# Side-chain changes in a minibinder against a Paenibacillus DUF5071 protein

The target was a DUF5071 domain-containing protein from Paenibacillus.

Target sequence: MGNLPLSKMDYESIKKLKQLNKNDLLDLIEGLSIYLKDRNFPIFEDVVELLLNFNKELIPFINRIFEGEESDWKLNVLEYLLPQFPIGVLIELEVSLIKIVETPTTLDRELEVDIAAKEVLKKIQA

Starting binder: MDEADIYTFRFRLAGQPPRPLRVNVTDPDEIRRSAAEFTAGYSPRERERFYRHFRHDFRRDFPEVLAELE

This is the structural model for those sequences.
């Protein structure tokens, strides 16, 4: 709680988070993932940078995001986190990615979340 | 004009890094011109994608401004 950002503009908390070791930062990843909901948040890219200290540790949270209905959140994960993941880690998301491609919500289609998921699948299935 | 009036919209073309577009939400004519300039090299499909995401983000954050743009 005390280490997580208080708002979309909380750069002071970002400074403190960048000084944490990886194990302490790991405990905060779920709370930080909330700031991926809107790529237009001022701290968005700083949060992405912090989360990219991890890959397979993020998988449970990414699956929960992909199972939900917040299409902006799904798109931001697909476009800002997953391109940096090794293919061996991306394979763990294959089922969730197929579901997005085959049964997208209306908003998923409008925001092209299904297309972004298909591009990630091409990397896995090449 | 106040920094609180500046809205940053981020958009990317496939395979490219995201680019910020900064607009003053109190000036609809500037918003229109800035969006047109931002998309000046885009194909019709890319421009349609841009405005679809742009309208989505503005509807969420500044619906009164979107109404004036339309």
């Amino acid at each position: 709680m005390g280490n997580l950002p208080l708002s979309k503009m909380d750069y002071e908390s970002i400074k403190k988070l960048k000084q944490l070791n990886k194990n302490d930062l790991l405990d905060l990843i779920e709370g930080l993932s909330i700031y991926l909901k809107d790529r237009n948040f001022p701290i968005f890219e700083d949060v992405v940078e912090l989360l990219l200290n991890f890959n397979k540790e993020l998988i449970p949270f990414i699956n929960r995001i992909f199972e939900g209905e917040e299409s902006d959140w799904k798109l931001n994960v697909l476009e800002y986190l997953l391109p940096q993941f090794p293919i061996g880690v991306l394979i763990e998301l294959e089922v969730s990615l197929i579901k997005i491609v085959e049964t997208p919500t209306t908003l998923d289609r409008e925001l092209e979340v299904d297309i972004a998921a298909k591009e990630v699948l091409k990397k896995i299935q090449a | 004009m106040d920094e609180a009036d500046i809205y940053t919209f981020r958009f990317r073309l496939a395979g490219q890094p995201p680019r910020p577009l900064r607009v003053n939400v109190t000036d609809p004519d500037e918003i229109r011109r800035s969006a047109a300039e931002f998309t000046a090299g885009y194909s019709p499909r890319e421009r349609e994608r841009f405005y679809r995401h742009f309208r989505h983000d503005f509807r969420r954050d500044f619906p009164e401004v979107l109404a004036e743009l339309e």

All structures and all shifts in binding described here were computed predictions, and none was checked by experiment.

## The first strand at target Arg39 and Asn40

The first mutant changed binder Arg10 to Asn. The arginine had lain against target Arg39, made backbone hydrogen bonds with Arg39 and Asn40, and formed a salt bridge with Glu45. Predicted binding was essentially unchanged, so the starting sequence remained the working design. Asparagine lost the salt bridge but still hydrogen-bonded to Arg39 and Asn40, which suggested that those bonds mattered more than the charge.

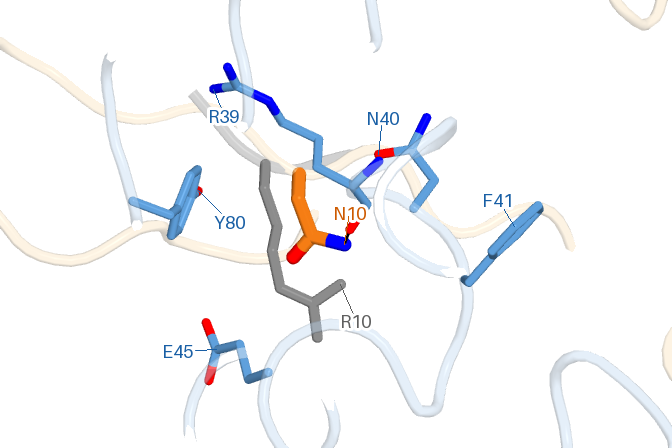
Binder Arg10 (gray) to Asn (orange), with target Arg39, Asn40, Phe41, Glu45 and Tyr80 in blue. Dashes in these pictures mark polar contacts in a single prediction; the text counts only contacts that most of the models share.

Next came binder Arg10 to Tyr, replacing the same partner of target Arg39, Asn40 and Glu45. This reduced predicted binding, and the change was dropped. The mutant could not be placed reliably on the target. Possibly a rigid ring did not fit where a flexible or small polar side chain did.

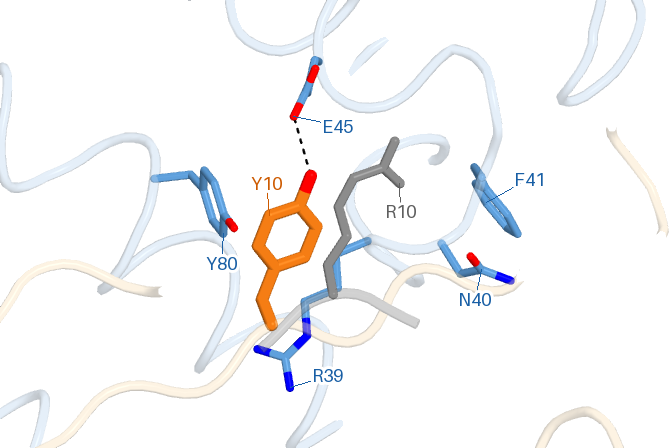
Binder Arg10 to Tyr, beside target Arg39, Asn40 and Glu45.

## The second helix and its charged partners

Binder Arg49, which rested against target Glu112 and paired with its charge, was changed to His. Predicted binding stayed about level, and Arg49 was retained. Histidine still touched Glu112 and hydrogen-bonded to it, apparently an adequate substitute for the salt bridge.

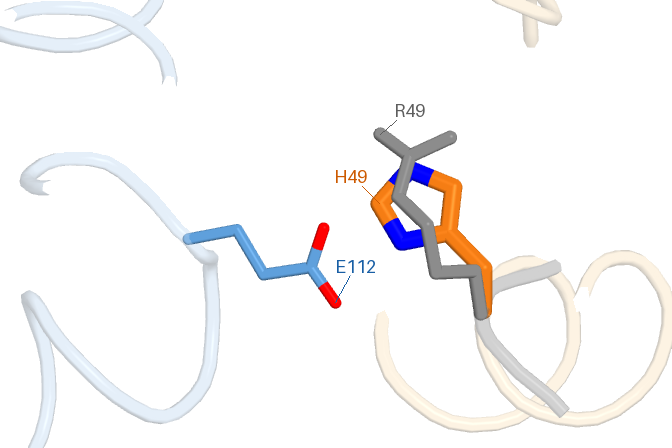
Binder Arg49 to His, with target Glu112.

Binder Asp57 to Lys reversed the charge of a residue that had formed a salt bridge with target Arg39 and a hydrogen bond with Asn40, while sitting near the like-charged Asp72. Predicted binding was reduced, so Asp57 stayed. No trustworthy model of the complex emerged, but a longer, positive side chain probably suited the space beside Arg39 poorly.

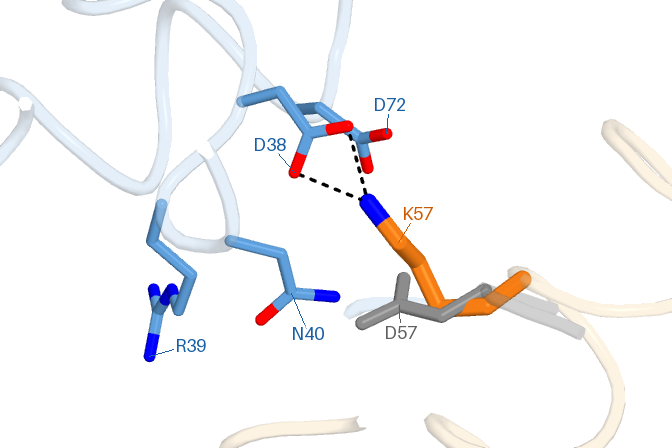
Binder Asp57 to Lys, among target Asp38, Arg39, Asn40 and Asp72.

## The loop at target Tyr80 and the adjoining strand

In the binder's loop, Pro18, which leaned on target Tyr80, was changed to Trp. The mutant left predicted binding much as it was and was not carried forward. Tryptophan reached target Arg39 and Glu79 as well as Tyr80, so a wider footprint alone was evidently not enough.

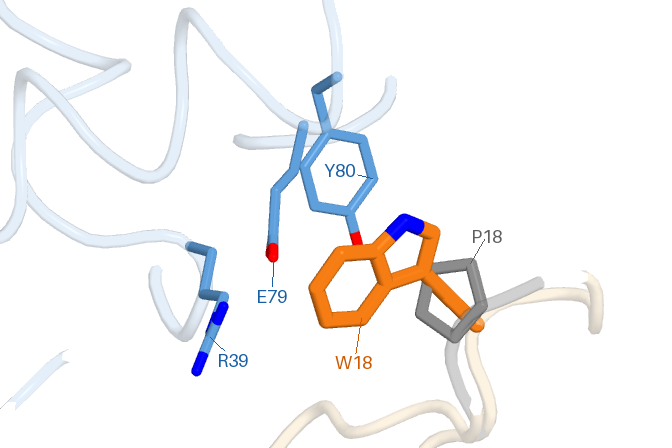
Binder Pro18 to Trp, with target Arg39, Glu79 and Tyr80.

Binder Arg12 to Gln replaced a loop residue that had hydrogen-bonded to the backbone of target Glu79. Predicted binding was about the same, and the working design stood. Glutamine only grazed target Glu79 and Tyr80, implying that the arginine's hydrogen bond had brought little net benefit.

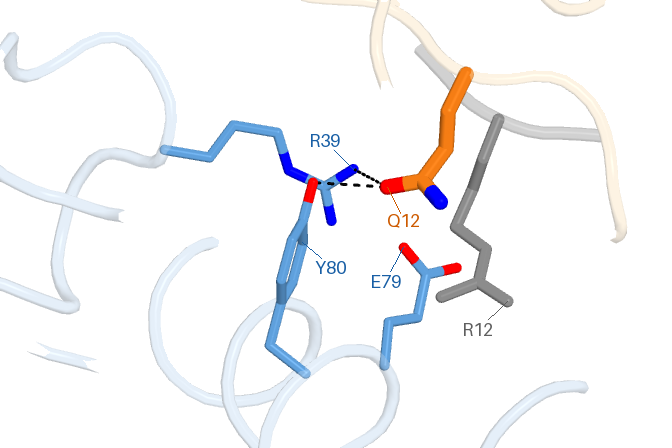
Binder Arg12 to Gln, near target Arg39, Glu79 and Tyr80.

The following mutant combined binder Thr8 to Ile with Arg12 to Val. Thr8 had only brushed target Asn40, while Arg12 had its bond to the Glu79 backbone. Predicted binding was greatly improved, and this became the working design.

Ile8 settled against target Pro42, and Val12 against Glu79 and Tyr80. Binder Tyr7 also gained close contact with target Asn40, as did binder Arg10 with target Phe44 and Glu45. Branched nonpolar side chains can cover proline and aromatic rings, and may have seated the whole strand more snugly. Neither change was tested alone, so the credit belonged to the pair.

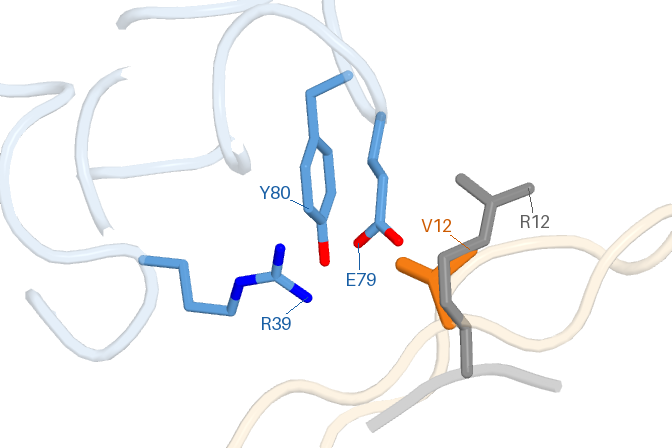
Binder Arg12 to Val, with target Arg39, Glu79 and Tyr80.

Binder Tyr7, now both lying against target Asn40 and hydrogen-bonding to it, was changed to Val. A large reduction in predicted binding followed, and Tyr7 was kept. Valine made no lasting contact with the target, and binder Ile8 lost its hold on target Pro42, although binder Asp57 regained a salt bridge with target Arg39. Valine was probably too short to reach Asn40 and steady this end of the strand.

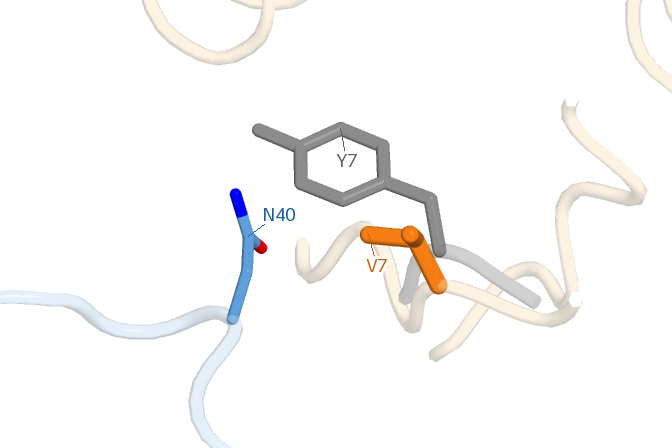
Binder Tyr7 to Val, with target Asn40.

## The helix between target Asn40 and Leu111

Binder Asp57 to Glu kept the charge and added a methylene group. In the working design, the aspartate hydrogen-bonded to target Asn40 and lay near Asp72. Predicted binding was sharply reduced, and the change was discarded. The binder's placement became uncertain, leaving no new contacts to read. Since both Lys and Glu had fared poorly, side-chain length seemed to matter here, whatever the charge.

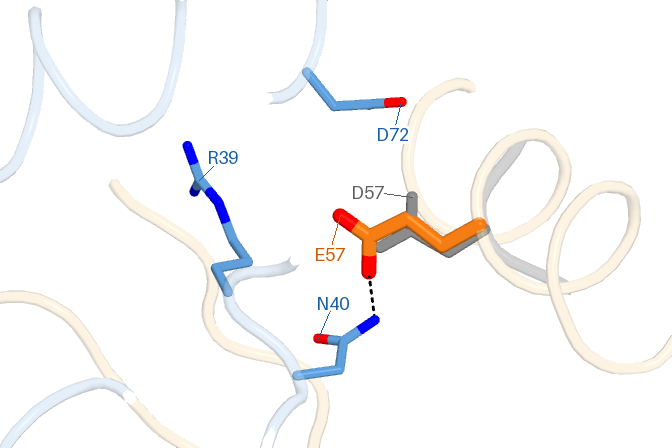
Binder Asp57 to Glu, among target Arg39, Asn40 and Asp72.

Binder His53, which sat against target Leu111, was changed to Ile. This improved predicted binding, and Ile53 joined the working design. It touched the same leucine, and an aliphatic side chain was plausibly a better match for it than a polar imidazole. Elsewhere, binder Arg49 gained a hydrogen bond to the Leu111 backbone and binder Asp57 a salt bridge with target Arg39, while binder Arg10 lost a backbone hydrogen bond to Arg39.

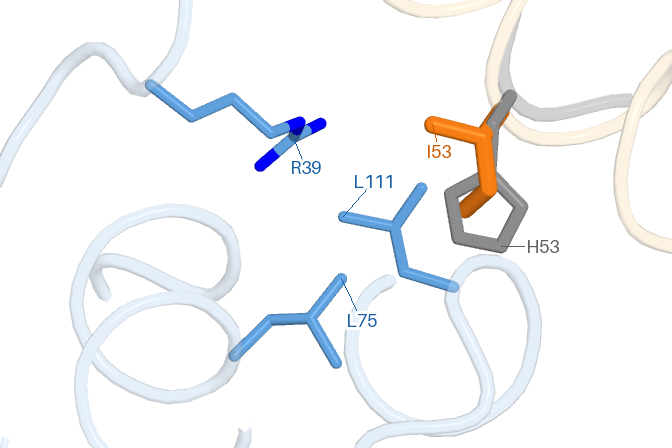
Binder His53 to Ile, with target Arg39, Leu75 and Leu111.

## The second strand

Binder Pro20 to Ala altered a residue with no persistent target contact. Predicted binding was improved, and Ala20 was carried forward. Alanine did not engage the target either, and the only new feature was binder Glu48 approaching the like-charged target Glu112, so the contacts did not explain the gain. One possibility was that restoring the backbone NH that proline lacks gave a more regular strand.

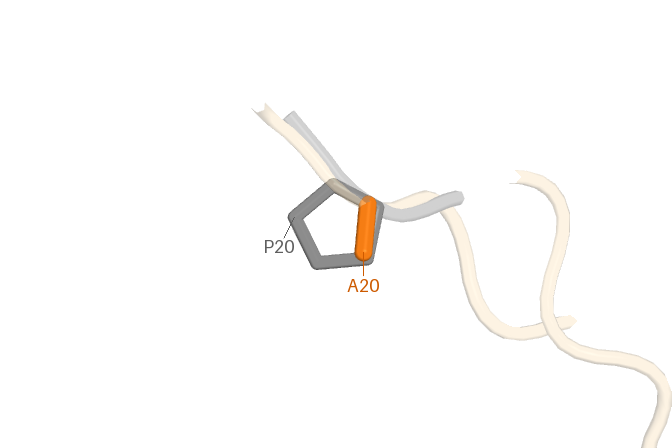
Binder Pro20 to Ala, with no target residue near enough to be drawn.

## Around target Asp38, Asn40 and Asp72

Binder Arg60 was changed to Asn. It had formed salt bridges with target Asp38 and Asp72, despite lying close to the positive Arg39. Predicted binding was reduced, so the arginine stayed. Asparagine had no stable contact with the target, and binder Tyr7 lost its interactions with target Asn40. These acidic target residues likely called for both the reach and the charge of arginine.

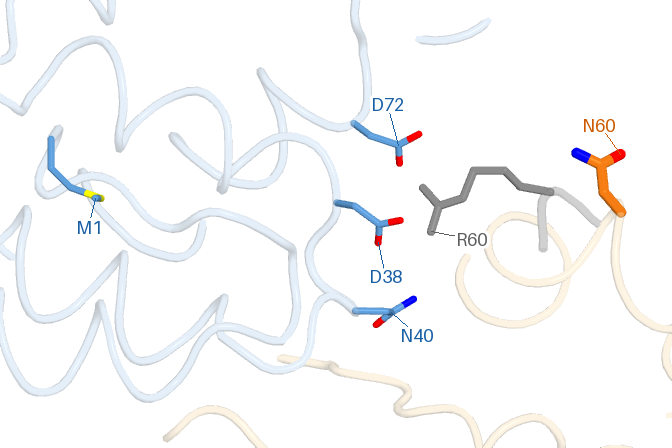
Binder Arg60 to Asn, with target Asp38, Asn40 and Asp72.

Another mutant paired binder Phe11 to Arg with Asp57 to Tyr. Phe11 had made only glancing contact with target Tyr80, whereas Asp57 was bonded to target Arg39 and Asn40. The pair greatly reduced predicted binding and was set aside. There was no dependable bound arrangement to inspect. A bulky residue at position 57 was a reasonable suspect given the earlier mutants, but its effect could not be separated from that of Arg11.

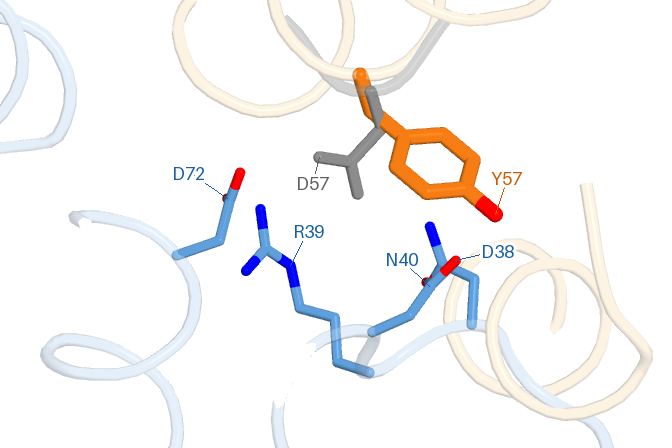
Binder Asp57 to Tyr, laid onto the earlier design's pose, with target Asp38, Arg39, Asn40 and Asp72.

Binder Tyr7 to Phe removed only the hydroxyl from the residue that rested on target Asn40 and hydrogen-bonded to it. Predicted binding came out reduced, and the working design kept its tyrosine. Phenylalanine scarcely reached Asn40, and a new contact between binder Glu3 and target Met9 did not compensate. Taken with the larger loss for valine, this suggested that both the hydroxyl and the ring contributed.

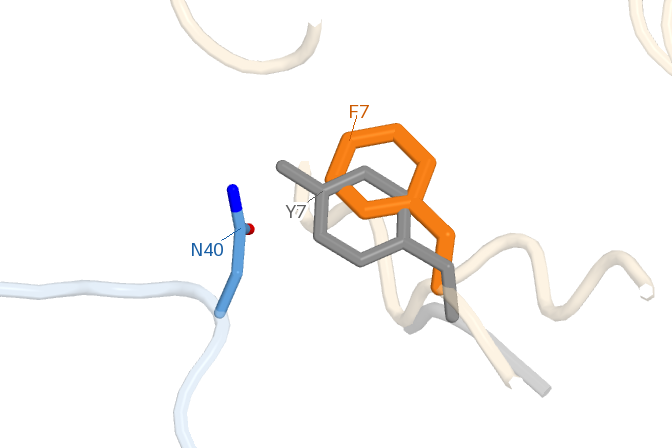
Binder Tyr7 to Phe, with target Asn40.

## Target Leu107, Leu111 and the flanking acids

Binder Ile53 to His was combined with His56 to Arg. Ile53 had touched target Leu111, while His56 had nestled against Asp72, Leu107 and Leu111 and hydrogen-bonded to Asp72. Together they reduced predicted binding, and neither was adopted.

His53 still met Leu111. Arg56 formed a salt bridge with Asp72 and touched Leu111, but no longer Leu107. Binder Arg49 also lost its bond to the Leu111 backbone, and binder Arg52 its close fit against target Glu112. Undoing the favorable Ile53 could have explained the loss, so the effect of Arg56 remained unclear.

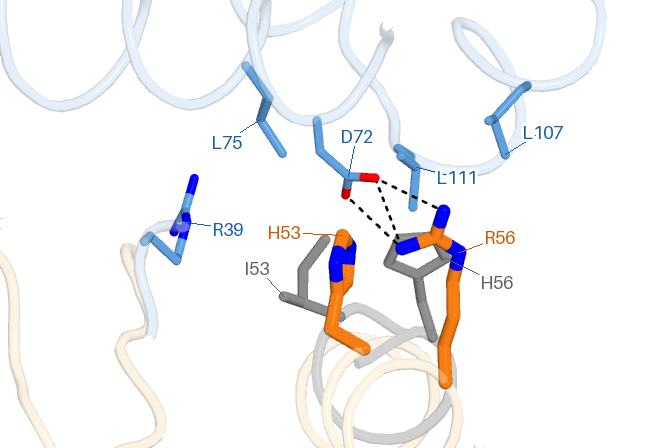
Binder Ile53 to His and His56 to Arg, with target Asp72, Leu75, Leu107 and Leu111.

Binder His56 to Arg was also tried with Val12 to Arg. Val12 had lain against target Glu79 and Tyr80, and His56 against Asp72, Leu107 and Leu111. Predicted binding was much reduced, leaving the working design as it was.

Arg12 touched Glu79 and formed salt bridges with it and target Glu119, but left Tyr80. Arg56 paired with Asp72 but lost the leucines, and the salt bridge from binder Asp57 to target Arg39 disappeared. Neither change was isolated, but the new charge pairs appeared to be a poor trade for nonpolar contact.

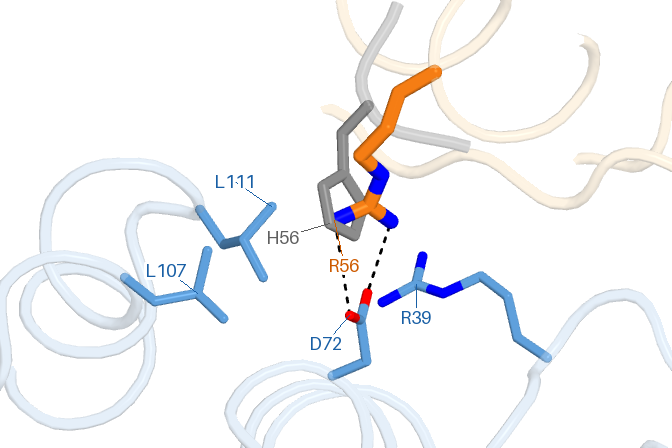
Binder His56 to Arg, with target Arg39, Asp72, Leu107 and Leu111.

## The interface as a whole

The best design overall carried Thr8 to Ile, Arg12 to Val, Pro20 to Ala and His53 to Ile. Its predicted binding was greatly improved over the start, and its interface was modelled with confidence.

Final binder: MDEADIYIFRFVLAGQPPRALRVNVTDPDEIRRSAAEFTAGYSPRERERFYRIFRHDFRRDFPEVLAELE

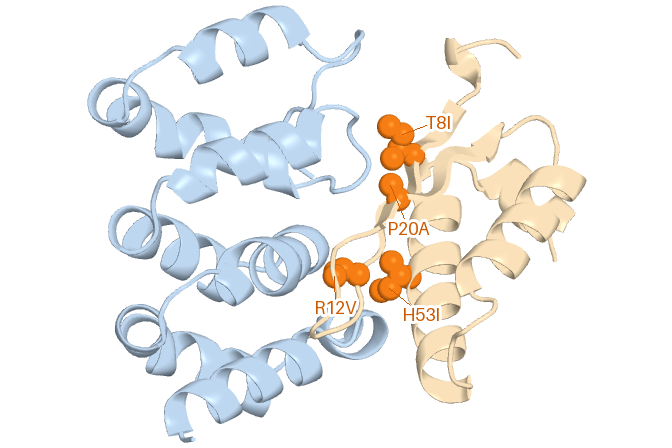
The final complex, with the target in pale blue, the binder in pale orange and side chains that differ from the start as orange spheres.

On the binder's first strand and loop, the predictions favored Tyr7 against target Asn40, a residue at position 10 that kept the hydrogen bonds to target Arg39 and Asn40, and the branched nonpolar pair Ile8 and Val12 over target Pro42 and Tyr80. Away from the interface, they preferred Ala to Pro at position 20.

On the binder's helix, they favored aliphatic Ile53 against target Leu111, short acidic Asp57 at target Arg39 and Asn40, and long basic Arg60 at target Asp38 and Asp72. Binder His56, beside the target leucines, seemed worth keeping, though it was never changed alone. Binder Arg45, Arg49 and Arg52 paired with target Glu112, with His tolerated at position 49.

The predictions argued against Tyr at binder position 10, losing the hydroxyl or ring at 7, anything larger than Asp at 57, a short neutral residue at 60, and giving up nonpolar contact for extra salt bridges.